Reading a nanobody interface on a DUF1659 protein

The target, a DUF1659 domain-containing protein from Bacillaceae: MMANGVLYSSTLKLSFDTGMNEKGEAVLKRKSYANIKTQSAADELFSAAKLIASLQVYPLQEVVREDAASLHE

The starting nanobody: QVQLVESGGGLVQAGGSLRLSCAASGSIYIIYGMGWYRQAPGKERELVAAITSGGTIKYADSVKGRFTISRDNAKNTVYLQMNSLKPEDTAVYYCNFQARLRGAPPDDREDYWGKGTPVTVSS

A model of the two together, with the target as the first chain:
Amino acid sequence: MMANGVLYSSTLKLSFDTGMNEKGEAVLKRKSYANIKTQSAADELFSAAKLIASLQVYPLQEVVREDAASLHE
Amino acid sequence: QVQLVESGGGLVQAGGSLRLSCAASGSIYIIYGMGWYRQAPGKERELVAAITSGGTIKYADSVKGRFTISRDNAKNTVYLQMNSLKPEDTAVYYCNFQARLRGAPPDDREDYWGKGTPVTVSS
């Protein structure tokens, strides 16, 4: 018996280093891009993230892909 | 698990210098920031110096021009060069890493603290 996972949702999240607060804690600003095509490759998403990062002033700290899948028999 | 190993503290005369080091070991995926904090008896812990992954640096006003924070990312190590030390710099110095471990979700960032290294500046 085998179950299948089918991606139905992908979200791309970018985190930018915006500096630190008065307590010395790093402060990140996150941007989320919902409705990413579920078949997009990691290389494509990372390249897109780098292009977005090049158009604004804060260093890109992290690129994350969050996926949701249905599990079916 | 993350372990922070501090070194370089001790007793020094006013006007002297010390260099603190703090190395992190363990399954760290991303370091967001590193810093040095100090606590004198009867006082709250205070920021001394911090540096973000993107290179932003902040110093406490009381140490500007005397202390320099630096790092070696390849070794997951942060340093504090302390020059022109004064008796009021006497405290226990703690390093702090703001990091996410391998396998942790992206929103799961934690603070890791060293055990502290005592610095005593005699007049």

The site takes in the target's strand residues D17, G19 to N21, G24 to A26, L28, R30, Q61, E62 and V64, and its loop residues E22, K23, P59 and L60. Numbering is sequential along each chain, with no antibody scheme. Every structure and binding outcome here is predicted rather than measured. Mutations are always in the nanobody, and each design is built from the running best and compared with it.

Q: What do A104→R and R109→Q, both in CDR3, do to the starting design?

A: The design ranks about level, so the start remains the running best. Position 104 makes no steady contact either way. R109 lies against the target's A26 and hydrogen-bonds to its backbone, whereas glutamine bonds to target R30. The nanobody's D107 loses its salt bridge to R30, and its Q98 a bond to target G24, so gains and losses may cancel.

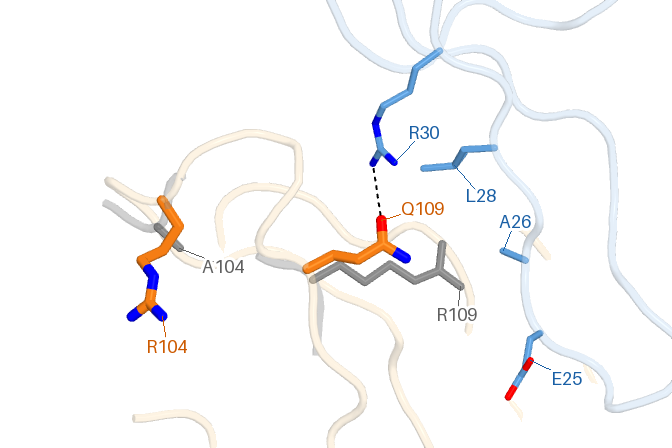
R109→Q and A104→R with target E25, A26, L28 and R30, showing old side chains in gray, new ones in orange and target residues in blue. Throughout, dashed lines are the polar contacts of just the one model drawn; the text counts only contacts that most of the models share.

Q: How about I30→E in CDR1, A50→M in CDR2 and R109→V in CDR3?

A: The trio is predicted to weaken binding sharply, and no reliable complex emerges. Glutamate may be repelled by the target's E62, which I30 rests against. Methionine may crowd the spot where A50 meets target M20 and G24, and valine lacks arginine's hydrogen-bonding side chain. Any of these could be responsible.

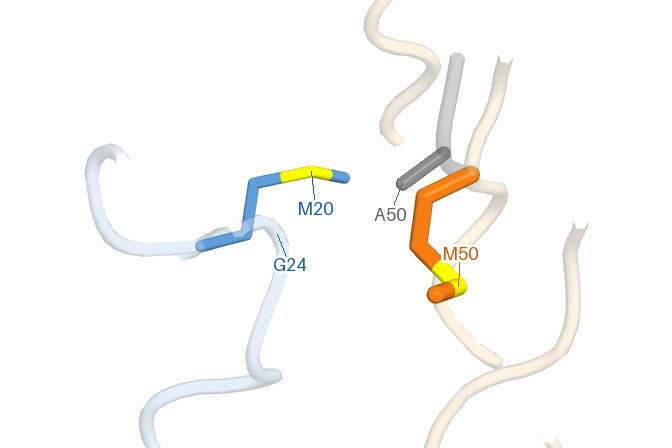
A50→M with target M20 and G24.

Q: What follows from T52→M, S53→Q and K58→F, all in CDR2?

A: This design ranks lower. Methionine keeps threonine's packing on the target's G19, M20 and A26 but loses its hydrogen bond to D17. Position 53 goes from bonding with target Q61 to simply touching it. Phenylalanine retains lysine's contact with target M20 but gives up acidic E22. Losing these polar contacts together plausibly explains the drop.

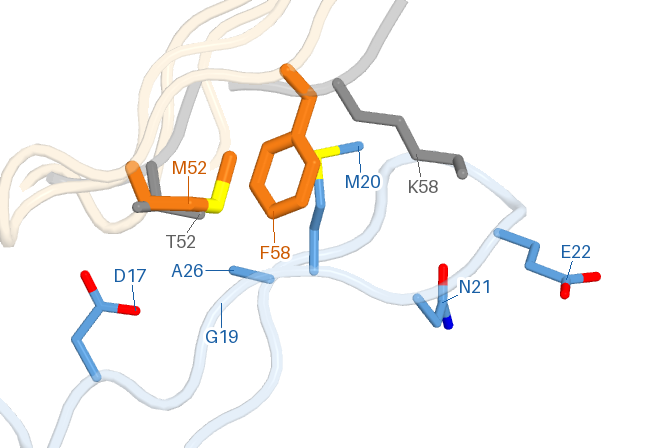
T52→M and K58→F with target D17, G19, M20, E22 and A26.

Q: How does the nanobody fare with I51→Y and T52→W in CDR2, plus P106→F in CDR3?

A: It ranks far lower, and its placement on the target becomes uncertain. I51 only grazes the target's M20, but T52 sits close against G19, M20 and A26, and P106 meets target R30 and V64. Aromatic rings may need more room than these positions offer.

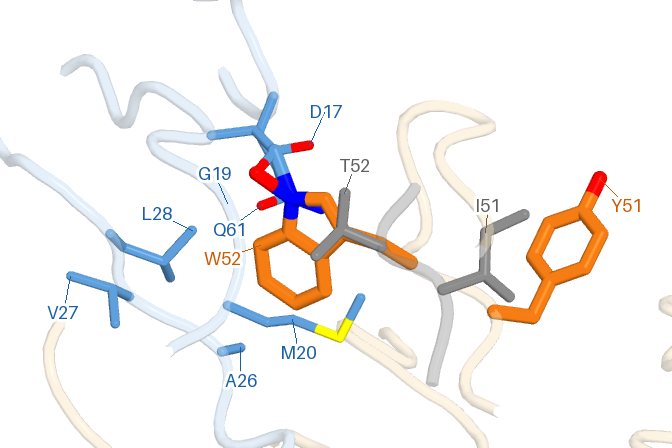
T52→W and I51→Y with target D17, G19, M20 and A26.

Q: What is the effect of Y29→F and I31→Y in CDR1?

A: Predicted binding is essentially unchanged, and the pair is not kept. Position 29 loses a faint contact with the target's E62. Position 31, which only brushes target Q61 as isoleucine, now bonds to it through its backbone. That bond does not use the tyrosine ring, and it brings no net gain.

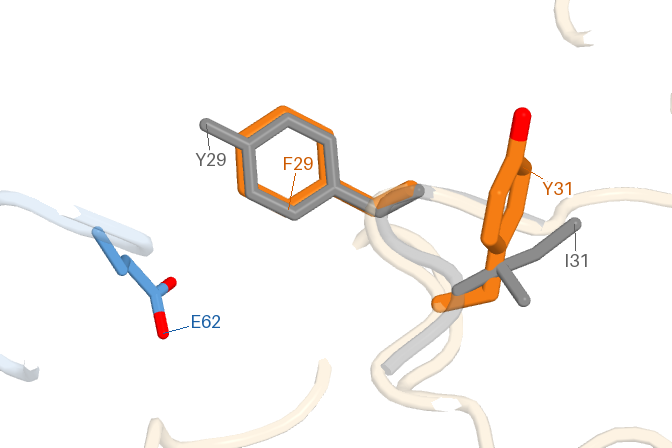
I31→Y and Y29→F with target E62.

Q: What happens with G54→P and K58→Y in CDR2, together with R100→Y in CDR3?

A: The design falls far down the ranking, without a trustworthy model of the complex. G54 hydrogen-bonds through its backbone to the target's D17, and proline, which has no backbone NH, could disrupt that. The tyrosines also remove positive charges beside target E22 and E62, so the blame cannot be assigned.

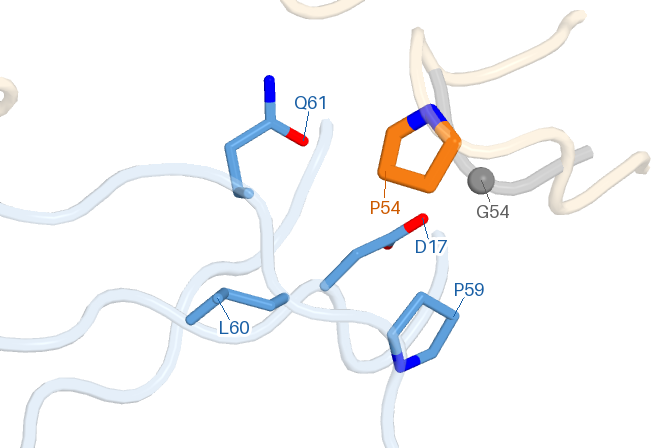
G54→P with target D17, P59, L60 and Q61.

Q: Where do Q98→N and R109→I in CDR3 leave the design?

A: They are predicted to weaken binding. Q98 bonds to the backbone of the target's G24 and A26 and lies against E25, while asparagine, one carbon shorter, scarcely reaches A26. Isoleucine loses R109's bond to A26 and only skims target L28 and R30. This stretch of backbone seems to suit long, polar side chains.

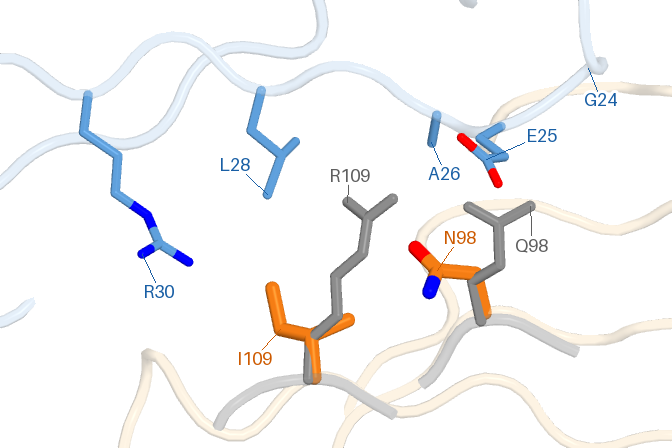
Q98→N and R109→I with target G24, E25, A26, L28 and R30.

Q: What comes of Y29→R in CDR1 with S53→F in CDR2?

A: The pair is predicted to strengthen binding, and this becomes the running best. Phenylalanine replaces serine's hydrogen bond to the target's Q61 with packing against it. Arginine, like tyrosine, hardly touches target E62, though its charge complements that acid. Broader packing or electrostatics may outweigh the lost bonds, including one from the nanobody's Y32 to E62.

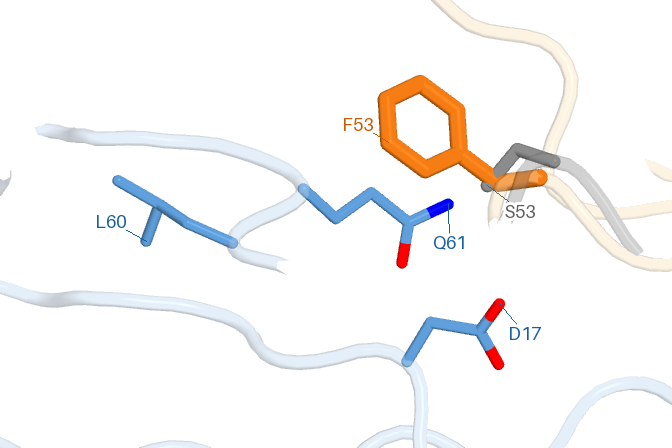
S53→F with target D17, L60 and Q61.

Q: What about Y32→D in CDR1, I51→V in CDR2 and R100→T in CDR3?

A: The design ranks higher, and all three mutations are carried forward. Tyrosine packs against the target's L28 and Q61, while aspartate keeps L28 and hydrogen-bonds to Q61. Position 51 still only grazes target M20. Threonine gives up R100's salt bridge to target E62, but in this new running best the nanobody's R29 forms one, which may compensate.

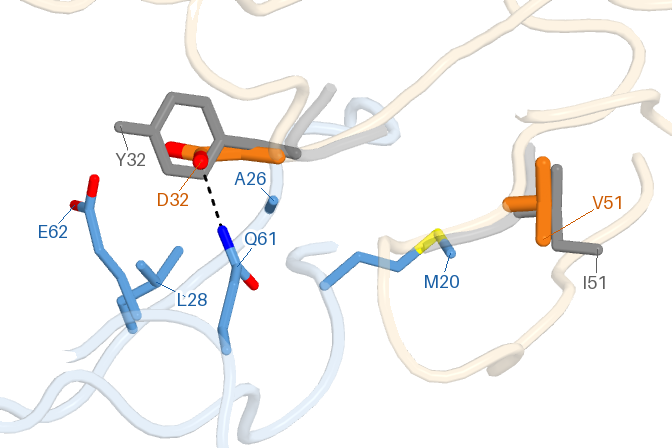
Y32→D and I51→V with target M20, L28, Q61 and E62.

Q: How do R29→M and I30→L in CDR1 combine with I57→M in CDR2?

A: Predicted binding weakens greatly. Uncharged methionine loses R29's salt bridge to the target's E62, and leucine keeps isoleucine's contact with E62 but not Q61. Position 57 remains marginal. The nanobody's Q98 and P106 also lose bonds to target G24 and R30, suggesting that the disturbance spreads beyond CDR1.

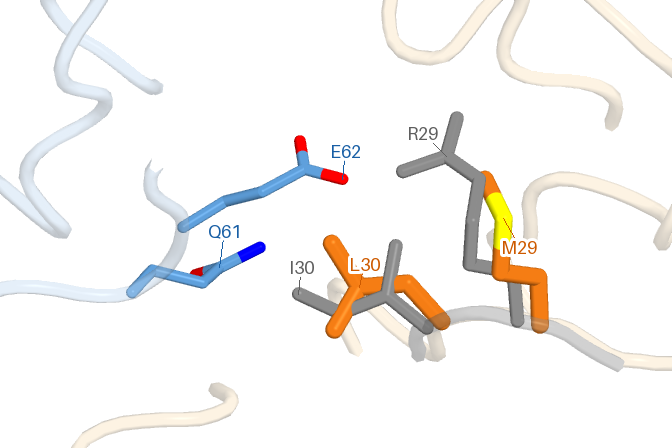
I30→L and R29→M with target Q61 and E62.

Q: What is the result of D32→L and G33→L in CDR1?

A: The design ranks lower. Leucine at 32 loses aspartate's bond to the target's Q61 and barely meets L28. Leucine at 33 adds packing on target M20 and A26, where glycine has almost none. However, the nanobody's framework residues Y37 and L47 lose target K23 and G24, perhaps because the added bulk nudges that turn away.

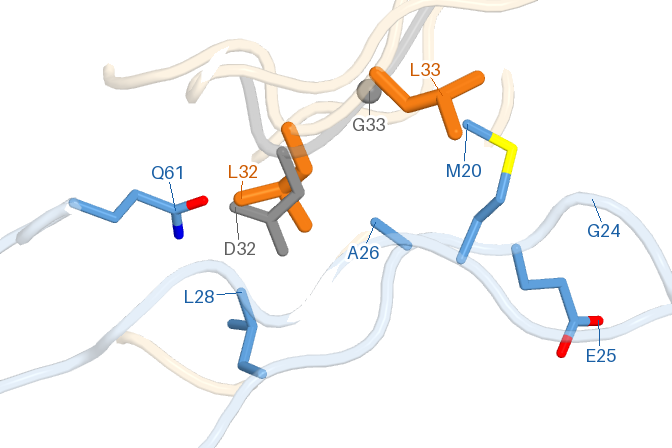
D32→L and G33→L with target M20, G24, A26, L28 and Q61.

Q: What do T52→F, G54→H and I57→L do in CDR2?

A: They are predicted to weaken binding severely, leaving no dependable placement. Both T52 and G54 hydrogen-bond to the target's D17, while I57 is peripheral. Phenylalanine lacks threonine's hydroxyl, and the new rings together may crowd this patch.

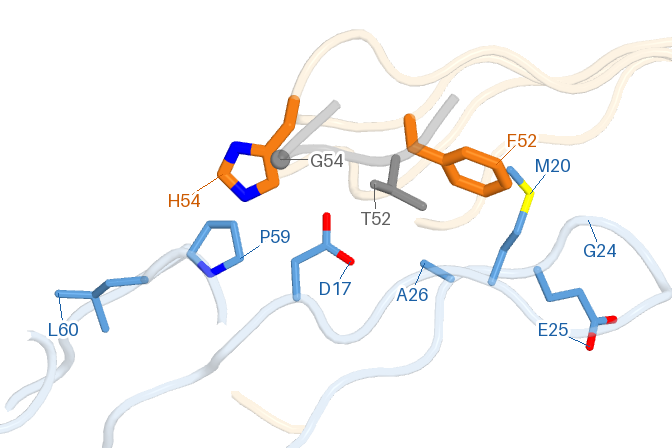
T52→F and G54→H with target D17, M20, A26 and P59.

Q: How does R29→I in CDR1 work out alongside A50→N in CDR2?

A: It ranks far below the running best. Isoleucine forfeits the salt bridge to the target's E62. Asparagine keeps alanine's contact with target M20 and adds a bond to the G24 backbone, yet the nanobody's Y37 and L47 lose K23 and G24. The new bond may come at the expense of the fit around it.

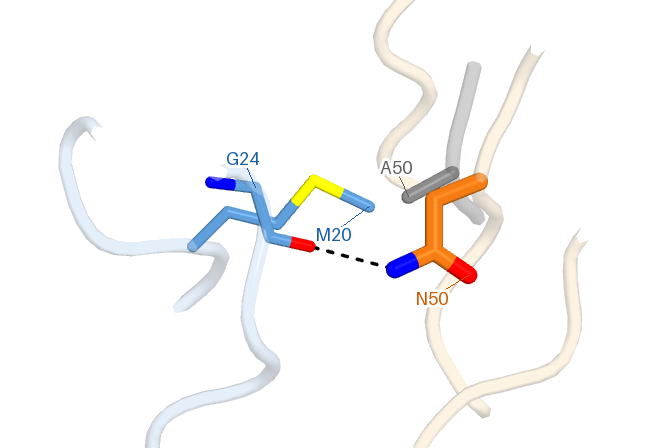
A50→N with target M20 and G24.

Q: What happens with I30→H and D32→H in CDR1, plus Q98→Y in CDR3?

A: Predicted binding drops steeply, and the complex cannot be modelled with confidence. The mutations replace I30's packing on the target's Q61 and E62, D32's bond to Q61 and Q98's bonds to the target backbone. Rigid rings may be unable to reproduce that geometry.

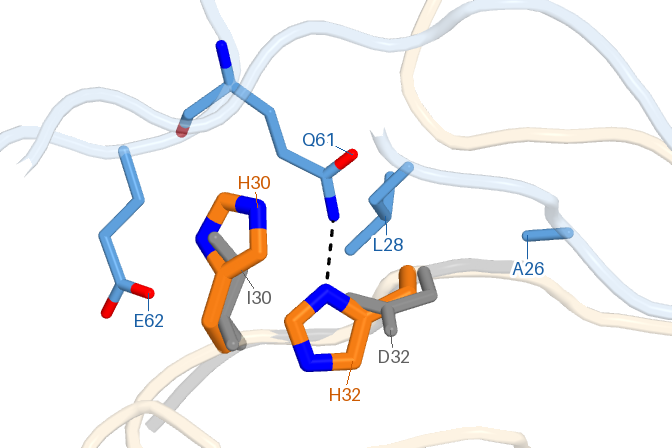
D32→H and I30→H with target A26, L28, Q61 and E62.

Q: What follows from R29→K in CDR1 and F53→T in CDR2?

A: The design ranks much lower. Lysine keeps the positive charge but makes no steady contact, so pairing with the target's E62 may need arginine's reach and shape. Threonine still touches target Q61, with a smaller side chain. The nanobody's I30 and D32 both lose Q61, and D32 forms a salt bridge with target R30, which evidently does not make up the loss.

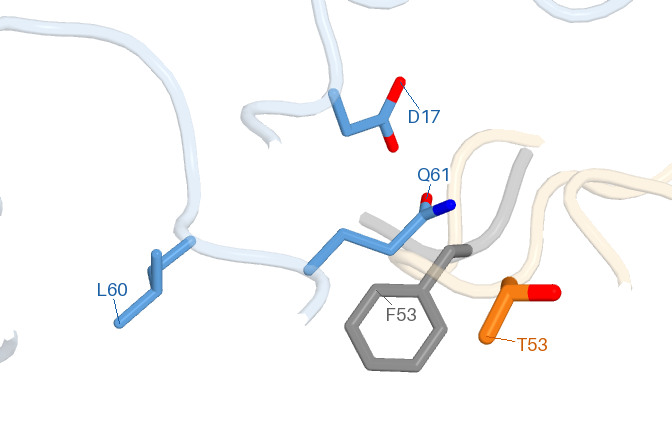
F53→T with target D17, L60 and Q61.

Q: How about I30→V in CDR1 with T52→M and I57→Y in CDR2?

A: This combination is predicted to weaken binding. The shorter valine holds the target's Q61 but loses E62. Methionine packs on target G19, M20 and A26, again without threonine's bond to D17, and position 57 still only brushes M20. Both designs containing M52 rank lower, which hints that the hydroxyl matters.

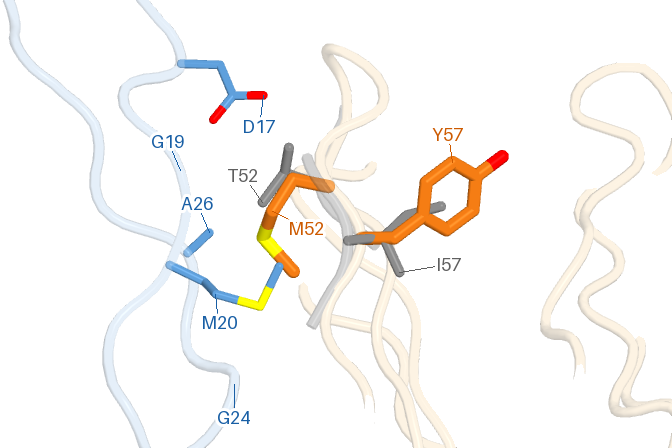
T52→M and I57→Y with target D17, G19, M20 and A26.

Q: What is the effect of G33→L in CDR1 with A50→F and G54→S in CDR2?

A: The ranking falls a long way. Leucine again reaches the target's M20 and A26, and phenylalanine, like alanine, touches M20. Serine keeps the backbone bond to target D17, adds a side-chain bond to it and meets P59. But the nanobody's Y37 and L47 lose target K23 and G24, and its T52 loses M20, suggesting crowding at 33 or 50.

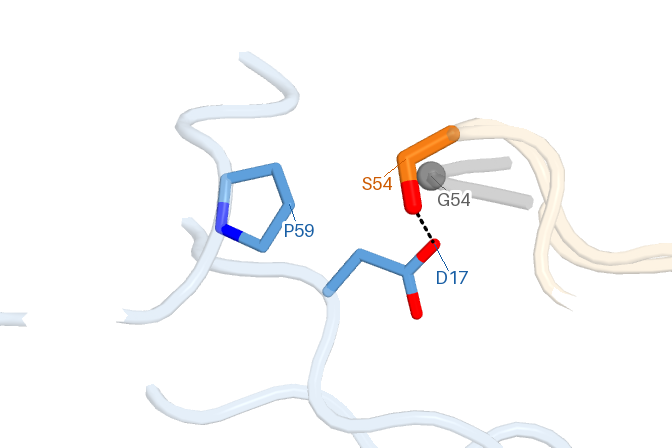
G54→S with target D17 and P59.

Q: What do G54→K and T56→V in CDR2 do together with P106→N in CDR3?

A: The design ranks about the same, and the running best stays. Lysine preserves the backbone bond to the target's D17 and adds packing on D17, P59 and Q61. Valine touches target G19 as threonine does. Asparagine loses proline's backbone bond to target R30 and its contact with V64, possibly offsetting a gain at 54.

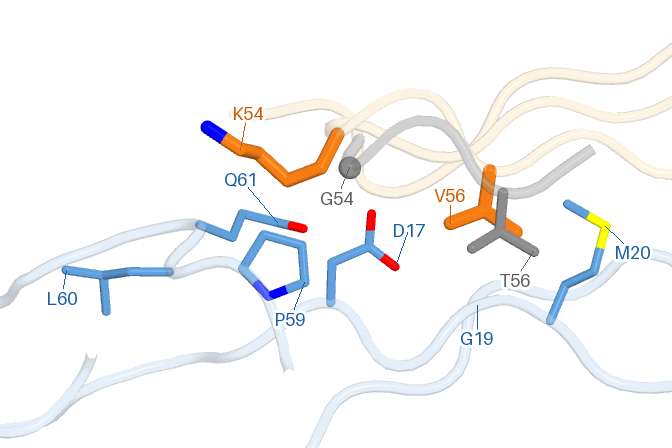
G54→K and T56→V with target D17, G19, P59 and Q61.

The overall best design carries Y29→R, Y32→D, I51→V, S53→F and R100→T. It ranks higher than the start, and its interface is predicted with moderate confidence.

Its sequence: QVQLVESGGGLVQAGGSLRLSCAASGSIRIIDGMGWYRQAPGKERELVAAVTFGGTIKYADSVKGRFTISRDNAKNTVYLQMNSLKPEDTAVYYCNFQATLRGAPPDDREDYWGKGTPVTVSS

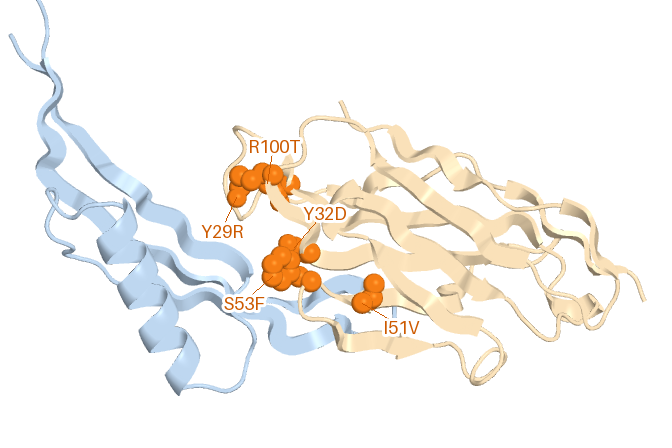
The whole final complex, with the target in pale blue, the nanobody in pale orange and side chains that differ from the start as orange spheres.

Because the mutations come in groups, preferences at single positions are inferences. Around the target's Q61 and E62, the predictions favor a nanobody with arginine at 29 for a salt bridge, isoleucine at 30 and phenylalanine at 53 for packing, and a small hydrogen-bonding residue such as aspartate at 32. At target D17, they favor threonine at 52 and an intact backbone bond from 54, where lysine appears tolerable.

Along the target's M20 to A26, the predictions favor small residues at nanobody positions 33 and 50, with Y37, L47 and K58 left in contact, and long polar side chains at 98 and 109. They disfavor bulk at 33, 50 and 52, replacing R29 or shortening Q98, and any new contact that pulls the framework away from the target's K23 and G24.